A tryptophan sits on one of the strands of this target, a DUF3788 domain-containing protein from Candidatus Thorarchaeota, with loops rich in charged residues nearby. The starting design is a 63-residue minibinder that lays its first helix across those strands. All the structures and binding outcomes here are computed, not measured.

Target sequence: MKLDRLNTERIQLNVEIFVTKGDAEGSNDAPSNNEMMNFLGNRGGKMWKAITKYLSENYEFEPVREKDELDSTIRYRRSGKTLITFYPKKDELTVLIIFGKKEVEKFENSKDEFSPEIVELFENTNQYHDGRWLHIKVPPFEGFEDIRKLLRIKRKPKKGT

Starting design: MTREERAREIYFIMEKLGLPPPPGEVPLPSPADVEEAIAALPEEERRARPRLIRRLYALLEQQ

Backbone model:
């Protein structure tokens, strides 16, 4: 019990040092890109900056930071729906995009537009009742354009973009 | 919260806890099935995330 609590506090402290304000629940403010880039390292930070810029310019989803005992997550949400989930860790970013049945069908029809890495990820991901959970880890993944295309499959960007 | 939103949140938490996904035909596990799955975790893992487990149960009880 005490050992579990100390491990939990240590992990949470590392994440909290790189999340801005002290209010992590329900805040409309996203962590600053500079703070997140420093925490995520060079490659994860570049991907974070590219994706968050694209989201701000093309979607009306808001970042919601959520914290449990071991993890901090950032979900871009609107009206109870999640577009994309981020799992920031020291020198590593994992991006989660969940495809339902309709999105899976759209992806199957457009596989040729994606890198071999994304196609392999998709085909090796189990199909659950609620969808296919595409976990994209950076590093080593570097293909921002693939992520942009995955997002467009999941949700059309706002008009005028 | 819609039923689809609640189901997605339940799955999100279950994946974080390392619990087995429900079968492809069953949209939501019962609270009893979840309690059994949690009890099957190693004690250290089961005790690591009490708030997350409480949230999972709260979502399951919103019928």
């Amino acid at each position: 019990m005490k050992l579990d609590r100390l491990n939990t506090e240590r992990i949470q402290l590392n994440v909290e040092i790189f999340v801005t304000k002290g209010d992590a629940e329900g805040s409309n403010d996203a962590p600053s890109n500079n703070e997140m880039m420093n925490f995520l390292g060079n490659r994860g930070g570049k991907m974070w900056k590219a994706i968050t810029k694209y989201l701000s310019e093309n979607y009306e989803f808001e970042p919601v930071r959520e914290k449990d005992e071991l993890d901090s997550t950032i979900r871009y949400r609107r009206s109870g729906k999640t577009l994309i989930t981020f799992y920031p860790k020291k020198d590593e970013l994992t991006v989660l995009i969940i495809f339902g049945k309709k999105e899976v069908e759209k992806f199957e029809n457009s596989k040729d537009e994606f890198s071999p890495e994304i196609v392999e990820l998709f085909e090796n991901t189990n199909q659950y009742h609620d969808g296919r959970w595409l976990h994209i880890k950076v590093p080593p993944f570097e293909g921002f354009e693939d992520i942009r295309k995955l997002l467009r499959i999941k949700r059309k960007p706002k008009k005028g973009t | 919260m819609t039923r689809e939103e609640r189901a997605r949140e339940i799955y999100f938490i279950m994946e974080k806890l390392g619990l087995p996904p429900p079968p492809g035909e069953v949209p939501l596990p019962s609270p009893a099935d979840v309690e059994e799955a949690i009890a099957a975790l190693p004690e250290e893992e089961r005790r690591a995330r009490p708030r997350l487990i409480r949230r999972l149960y709260a979502l399951l009880e919103q019928q």

Each trial mutates the template, meaning the best design so far, and is compared with it.

## Trial 1: Phe12

The mutation p.Phe12Met replaces a ring in the binder's first helix that rests on target Arg75, Thr85, Tyr87 and Trp133. If it is applied, predicted binding goes down. The variant cannot be placed with confidence, so its contacts are unknown, but a flexible methionine probably covers this patch less well than a flat ring.

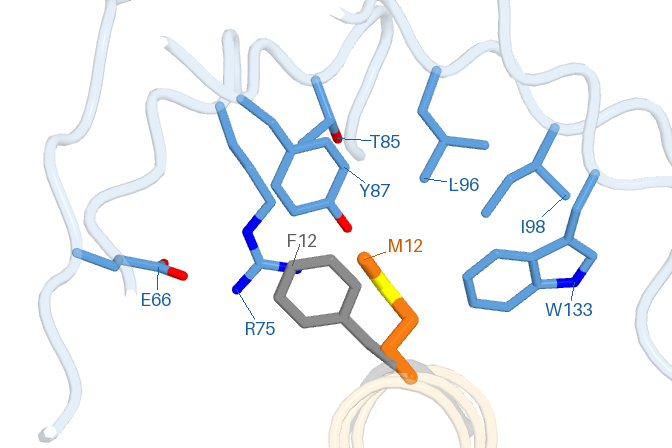
The p.Phe12Met mutation overlaid on the template pose near target Arg75, Tyr87 and Trp133, with the old side chain gray, the new one orange and target residues blue. Here and below, any dashes link polar atoms that lie close in one sampled model; the discussion ignores those that don't recur across predictions.

## Trial 2: Arg49

Binder Arg49, in a loop, forms salt bridges with target Asp68 and Asp71 and lies against Glu69 and Leu70. Under p.Arg49Lys, the interaction is predicted to be disfavoured. No reliable pose emerges. Lysine keeps the charge, which suggests that arginine's reach and broad guanidinium group matter on this acidic loop.

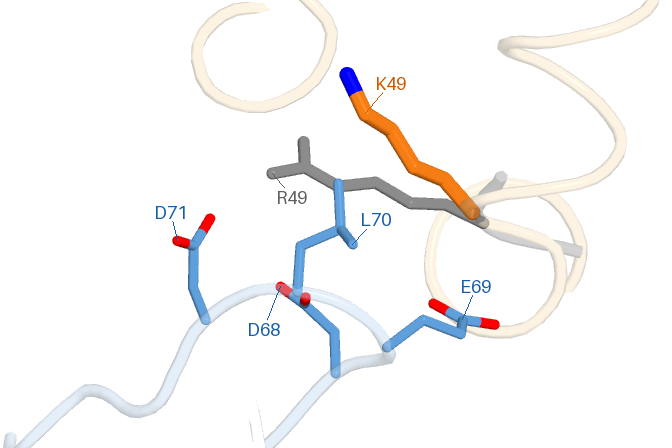
The p.Arg49Lys mutation overlaid on the template pose beside target Asp68 to Asp71.

## Trial 3: Lys16

In the binder's first helix, p.Lys16Arg changes a residue that pairs with target Asp68. The variant is predicted to bind about equally well, so the template stays. Arginine keeps the salt bridge and also touches target Thr73, but the pose shifts and binder Arg8 loses its bridge to target Asp130. The gains and losses may cancel.

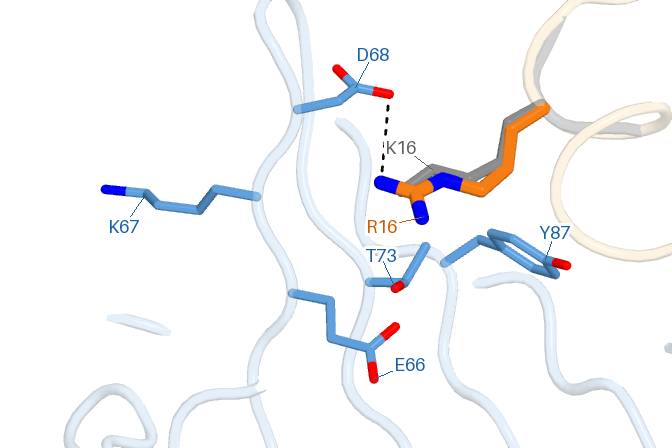
The p.Lys16Arg mutation near target Asp68 and Thr73, with the old binder laid onto the new pose.

## Trial 4: Lys16

The mutation p.Lys16Tyr puts an aromatic ring in place of that same partner of target Asp68. Swapping it in is expected to leave a weaker binder. Its placement is uncertain, but since lysine and arginine both serve here, the missing positive charge is a likely cause.

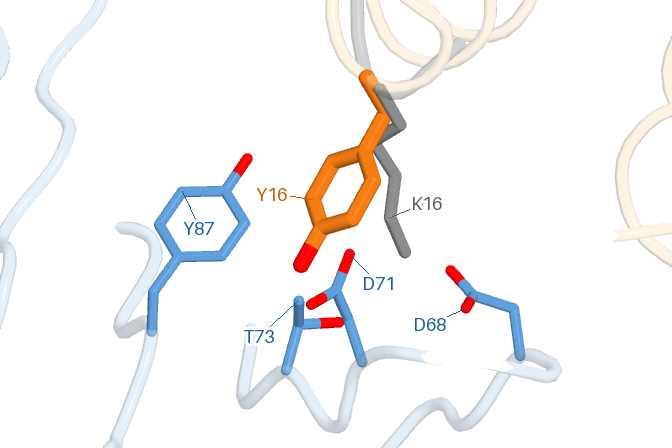
The p.Lys16Tyr mutation overlaid on the template pose near target Asp68 and Thr73.

## Trial 5: Glu15

Binder Glu15, also in the first helix, lies against target Trp133 and hydrogen-bonds to His135. The binder bearing p.Glu15Phe is modelled to engage the target more tightly, and it becomes the template. The new ring packs among target Tyr128, Trp133 and His135, an aromatic cluster that plausibly suits it better than a carboxylate. The pose also shifts, bringing binder Phe12 onto target Leu96 and binder Met14 onto target Leu3, while binder Glu9 loses its bridge to target Arg77.

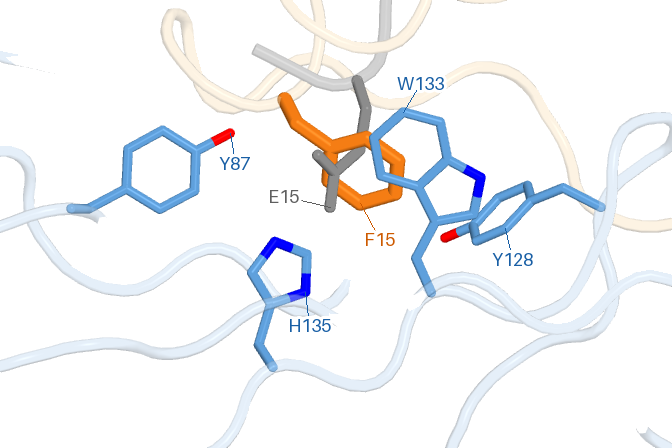
The p.Glu15Phe mutation with target Tyr128, Trp133 and His135.

## Trial 6: Phe15

The mutation p.Phe15Tyr adds a hydroxyl to the ring lying against target Tyr128, Trp133 and His135. It seems to diminish predicted affinity sharply. The tyrosine keeps His135 but trades Tyr128 and Trp133 for target Leu6 and Tyr87, and binder Pro20 and Pro23 also leave Tyr128. The hydroxyl may not fit where the plain ring sits, forcing the side chain elsewhere.

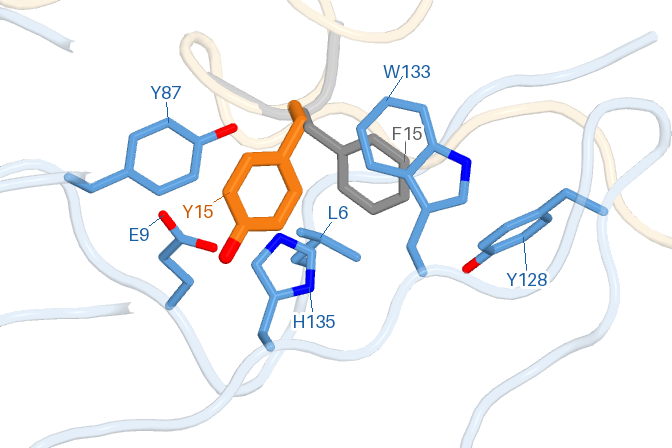
The p.Phe15Tyr mutation with target Leu6, Tyr87, Tyr128, Trp133 and His135.

## Trial 7: Glu45

Glu45, in the binder's third helix, forms a salt bridge with target Arg5 and touches target Ile11. If p.Glu45Val is applied, computed binding goes down. Valine makes no lasting contact, and the pose shifts, with binder Met14 leaving target Leu3 and binder Pro20 leaving target Tyr128. The salt bridge probably helps hold this side of the interface in position.

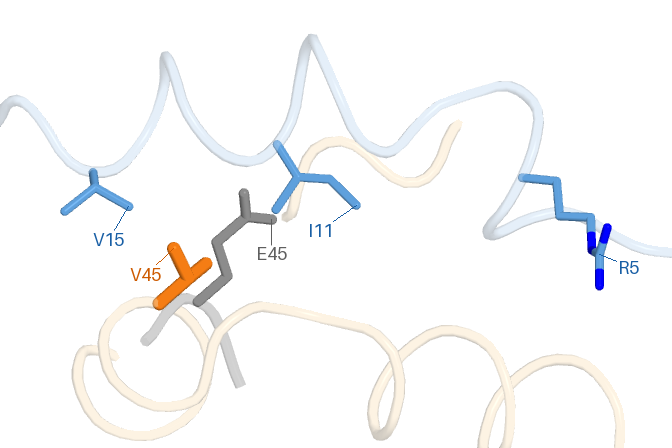
The p.Glu45Val mutation with target Arg5 and Ile11.

## Trial 8: Glu9

The mutation p.Glu9Pro changes a first-helix residue that pairs with target Arg75 and sits near the like charge of target Glu66. Under this variant, the interaction is predicted to be strongly disfavoured. There is no trustworthy pose to inspect. Proline removes the charge and also lacks the backbone NH a helix needs, and either could be responsible.

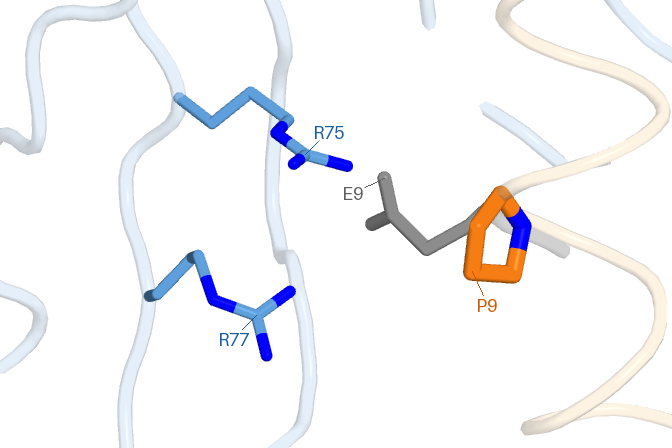
The p.Glu9Pro mutation overlaid on the template pose near target Arg75 and Arg77.

## Trial 9: Arg49

Here p.Arg49Lys is made on the Phe15 template, where the arginine bridges to target Asp71 and lies against Glu69 and Leu70. The variant is predicted to bind far worse. Again the complex is poorly defined. Seeing a loss in both backgrounds strengthens the inference that charge alone is not enough here.

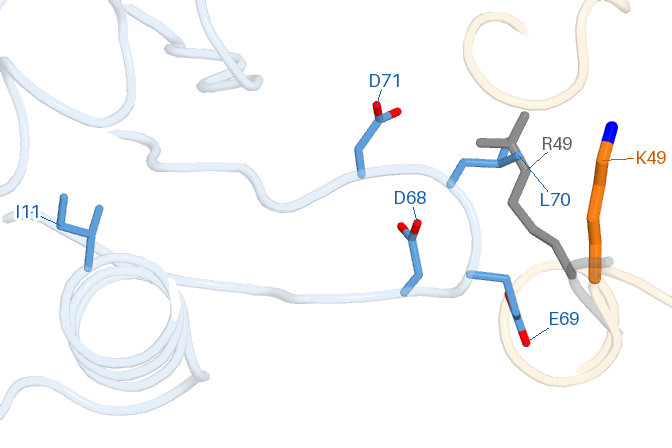
The p.Arg49Lys mutation with target Asp68 to Asp71.

## Trial 10: Phe12

Binder Phe12 now contacts target Arg75, Thr85, Leu96, Ile98 and Trp133, and p.Phe12Leu makes it aliphatic. Swapping in leucine is expected to leave a much weaker binder, and no dependable pose results. Leucine and methionine are both hydrophobic, so the size and flat face of the ring are probably what this patch needs.

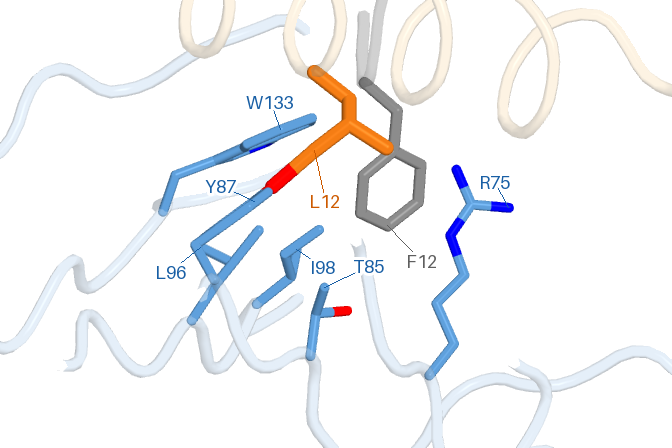
The p.Phe12Leu mutation with target Arg75, Thr85, Leu96, Ile98 and Trp133.

## Trial 11: Pro21

Pro21, in the loop after the binder's first helix, only grazes target Leu3 and Tyr128. The binder bearing p.Pro21Trp is modelled to engage the target far less tightly, and its position is unresolved. Such light contacts do not explain the loss. Proline may be setting the loop's shape, or tryptophan may be too bulky.

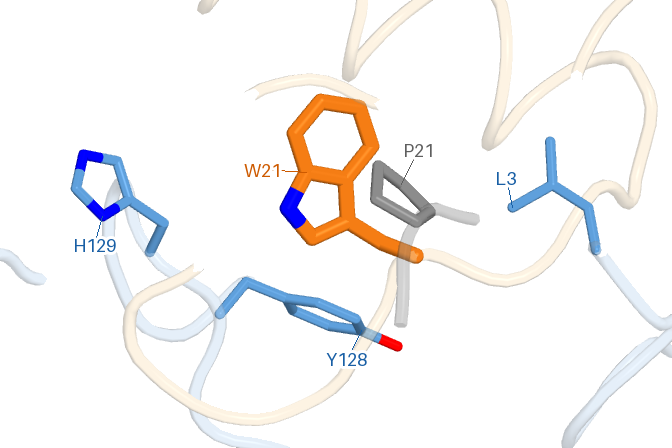
The p.Pro21Trp mutation overlaid on the template pose near target Leu3, Tyr128 and His129.

## Trial 12: Pro20

The neighbouring mutation p.Pro20Glu replaces a binder residue that rests on target Tyr128. It seems to enhance predicted affinity and is carried forward. Glutamate keeps that packing, adds target Leu6, and hydrogen-bonds to Asn126 and Tyr128. Its backbone also bonds to that of target Asp4, plausibly through the NH that proline lacks. These gains apparently outweigh having Asp4's negative charge close by.

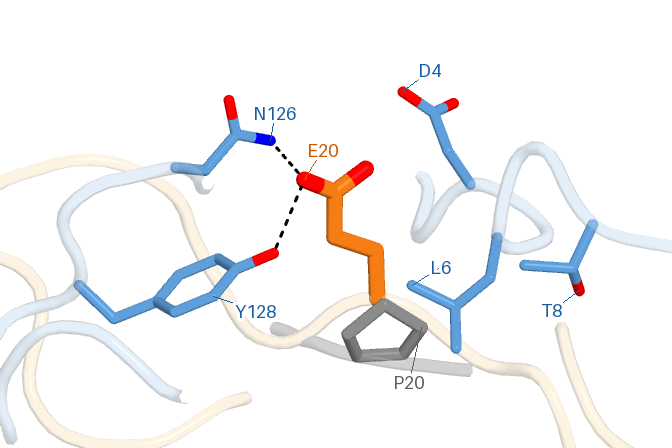
The p.Pro20Glu mutation with target Asp4, Leu6, Asn126 and Tyr128.

## Trial 13: Arg8

Arg8, in the binder's first helix, pairs with target Asp130 and lies against Trp133. If p.Arg8Gly is applied, predicted binding goes down. Glycine hardly reaches either residue, and a new salt bridge from binder Glu25 to target Lys101 evidently does not compensate. The lost side chain is the likely cause, though glycine may also loosen the helix.

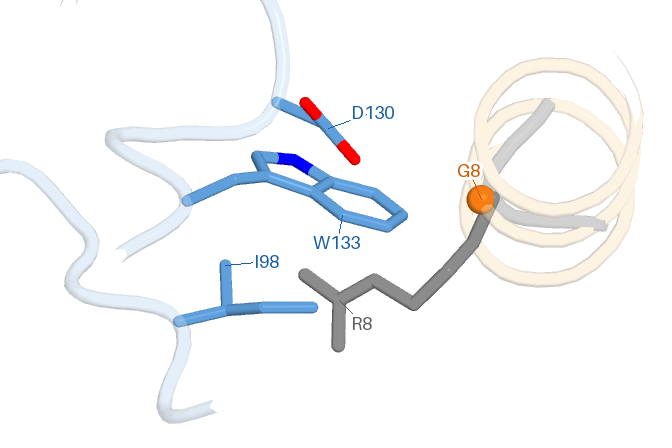
The p.Arg8Gly mutation with target Ile98, Asp130 and Trp133.

## Trial 14: Gly24

The mutation p.Gly24Ala adds a methyl group to a binder loop residue that makes a backbone hydrogen bond with target His129. Under this variant, the interaction is predicted to be favoured, and it becomes the template. The hydrogen bond goes, but alanine packs on target Tyr128. Elsewhere, binder Val26 reaches target Met1 and binder Arg49 regains its bridge to target Asp68. The added packing, and perhaps a stiffer loop, could explain the gain.

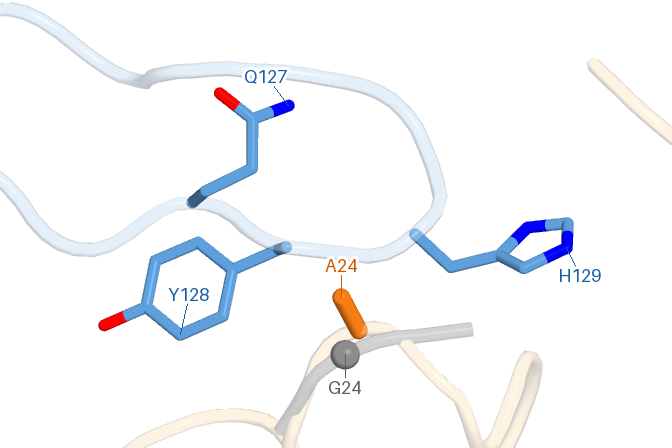
The p.Gly24Ala mutation with target Gln127, Tyr128 and His129.

## Trial 15: Glu20

The mutation p.Glu20Asp shortens the binder residue that hydrogen-bonds to target Asn126, Tyr128 and the Asp4 backbone, and packs on Leu6 and Tyr128. The variant is predicted to bind about equally well, so glutamate stays. Aspartate loses the Asn126 bond and the Tyr128 packing but keeps the other hydrogen bonds and the Leu6 contact. What the two acids share is probably what counts.

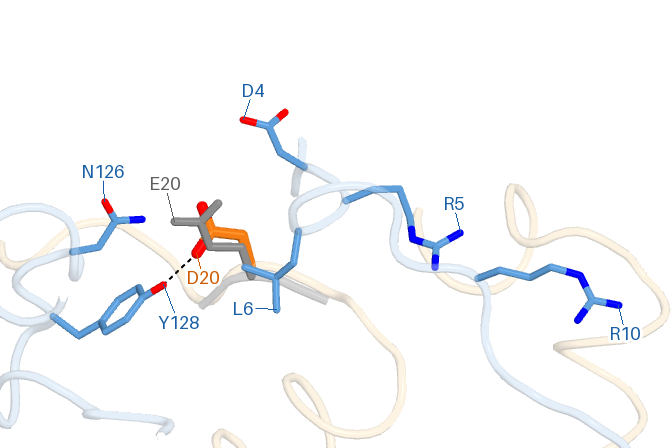
The p.Glu20Asp mutation with target Asp4, Leu6, Asn126 and Tyr128.

## Trial 16: Glu9

Binder Glu9 still forms its salt bridge with target Arg75, and p.Glu9Asp shortens it by a methylene. Swapping in aspartate is expected to leave a weaker binder. The carboxylate now only brushes Arg75, suggesting that the bridge needs glutamate's length. Like proline, aspartate also suits a helix less well.

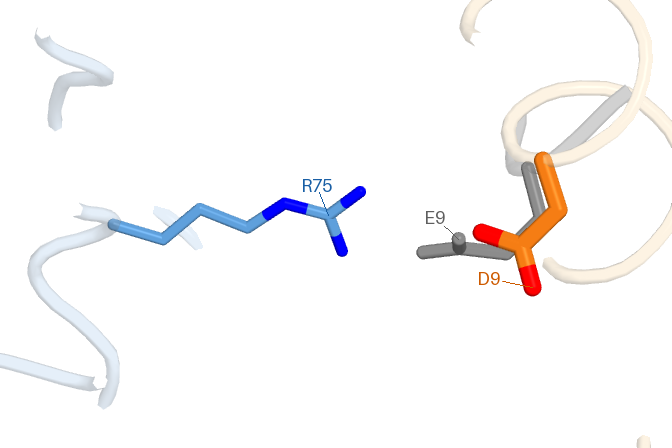
The p.Glu9Asp mutation with target Arg75.

## The final design

The best design is the one from trial 14, carrying p.Glu15Phe/p.Pro20Glu/p.Gly24Ala. It is predicted to bind far better than the starting design, and its interface is modelled with confidence.

Final sequence: MTREERAREIYFIMFKLGLEPPPAEVPLPSPADVEEAIAALPEEERRARPRLIRRLYALLEQQ

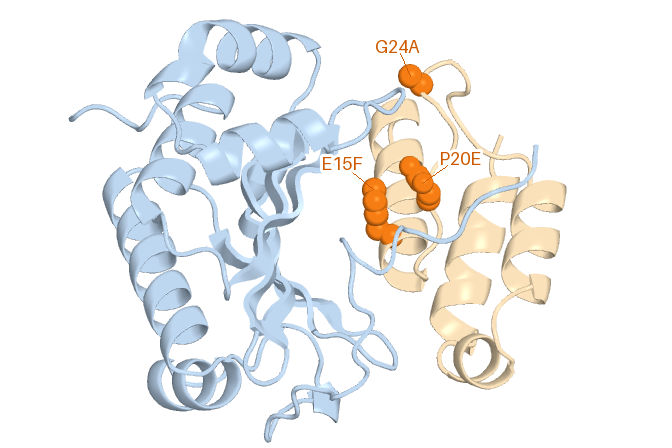
The final complex, with the target pale blue, the binder pale orange and the side chains changed by p.Glu15Phe/p.Pro20Glu/p.Gly24Ala as orange spheres.

## What the target wants

The predictions favour phenylalanine at binder positions 12 and 15, both against target Trp133. In the following loop they favour an acid of either length at 20, proline at 21 and alanine at 24, all in contact with target Tyr128.

Around this core they favour matched charges: binder Arg8 for target Asp130, binder Glu9 for target Arg75, lysine or arginine at binder position 16 for target Asp68, binder Glu45 for target Arg5, and binder Arg49 for the acidic loop from Asp68 to Asp71.

They argue against removing those charges, putting proline or glycine at the tested first-helix positions, or placing tryptophan at 21. Even conservative changes can be costly: leucine or methionine at 12, tyrosine at 15, aspartate at 9 and lysine at 49 all lower predicted binding, so shape and reach appear to matter alongside chemical class.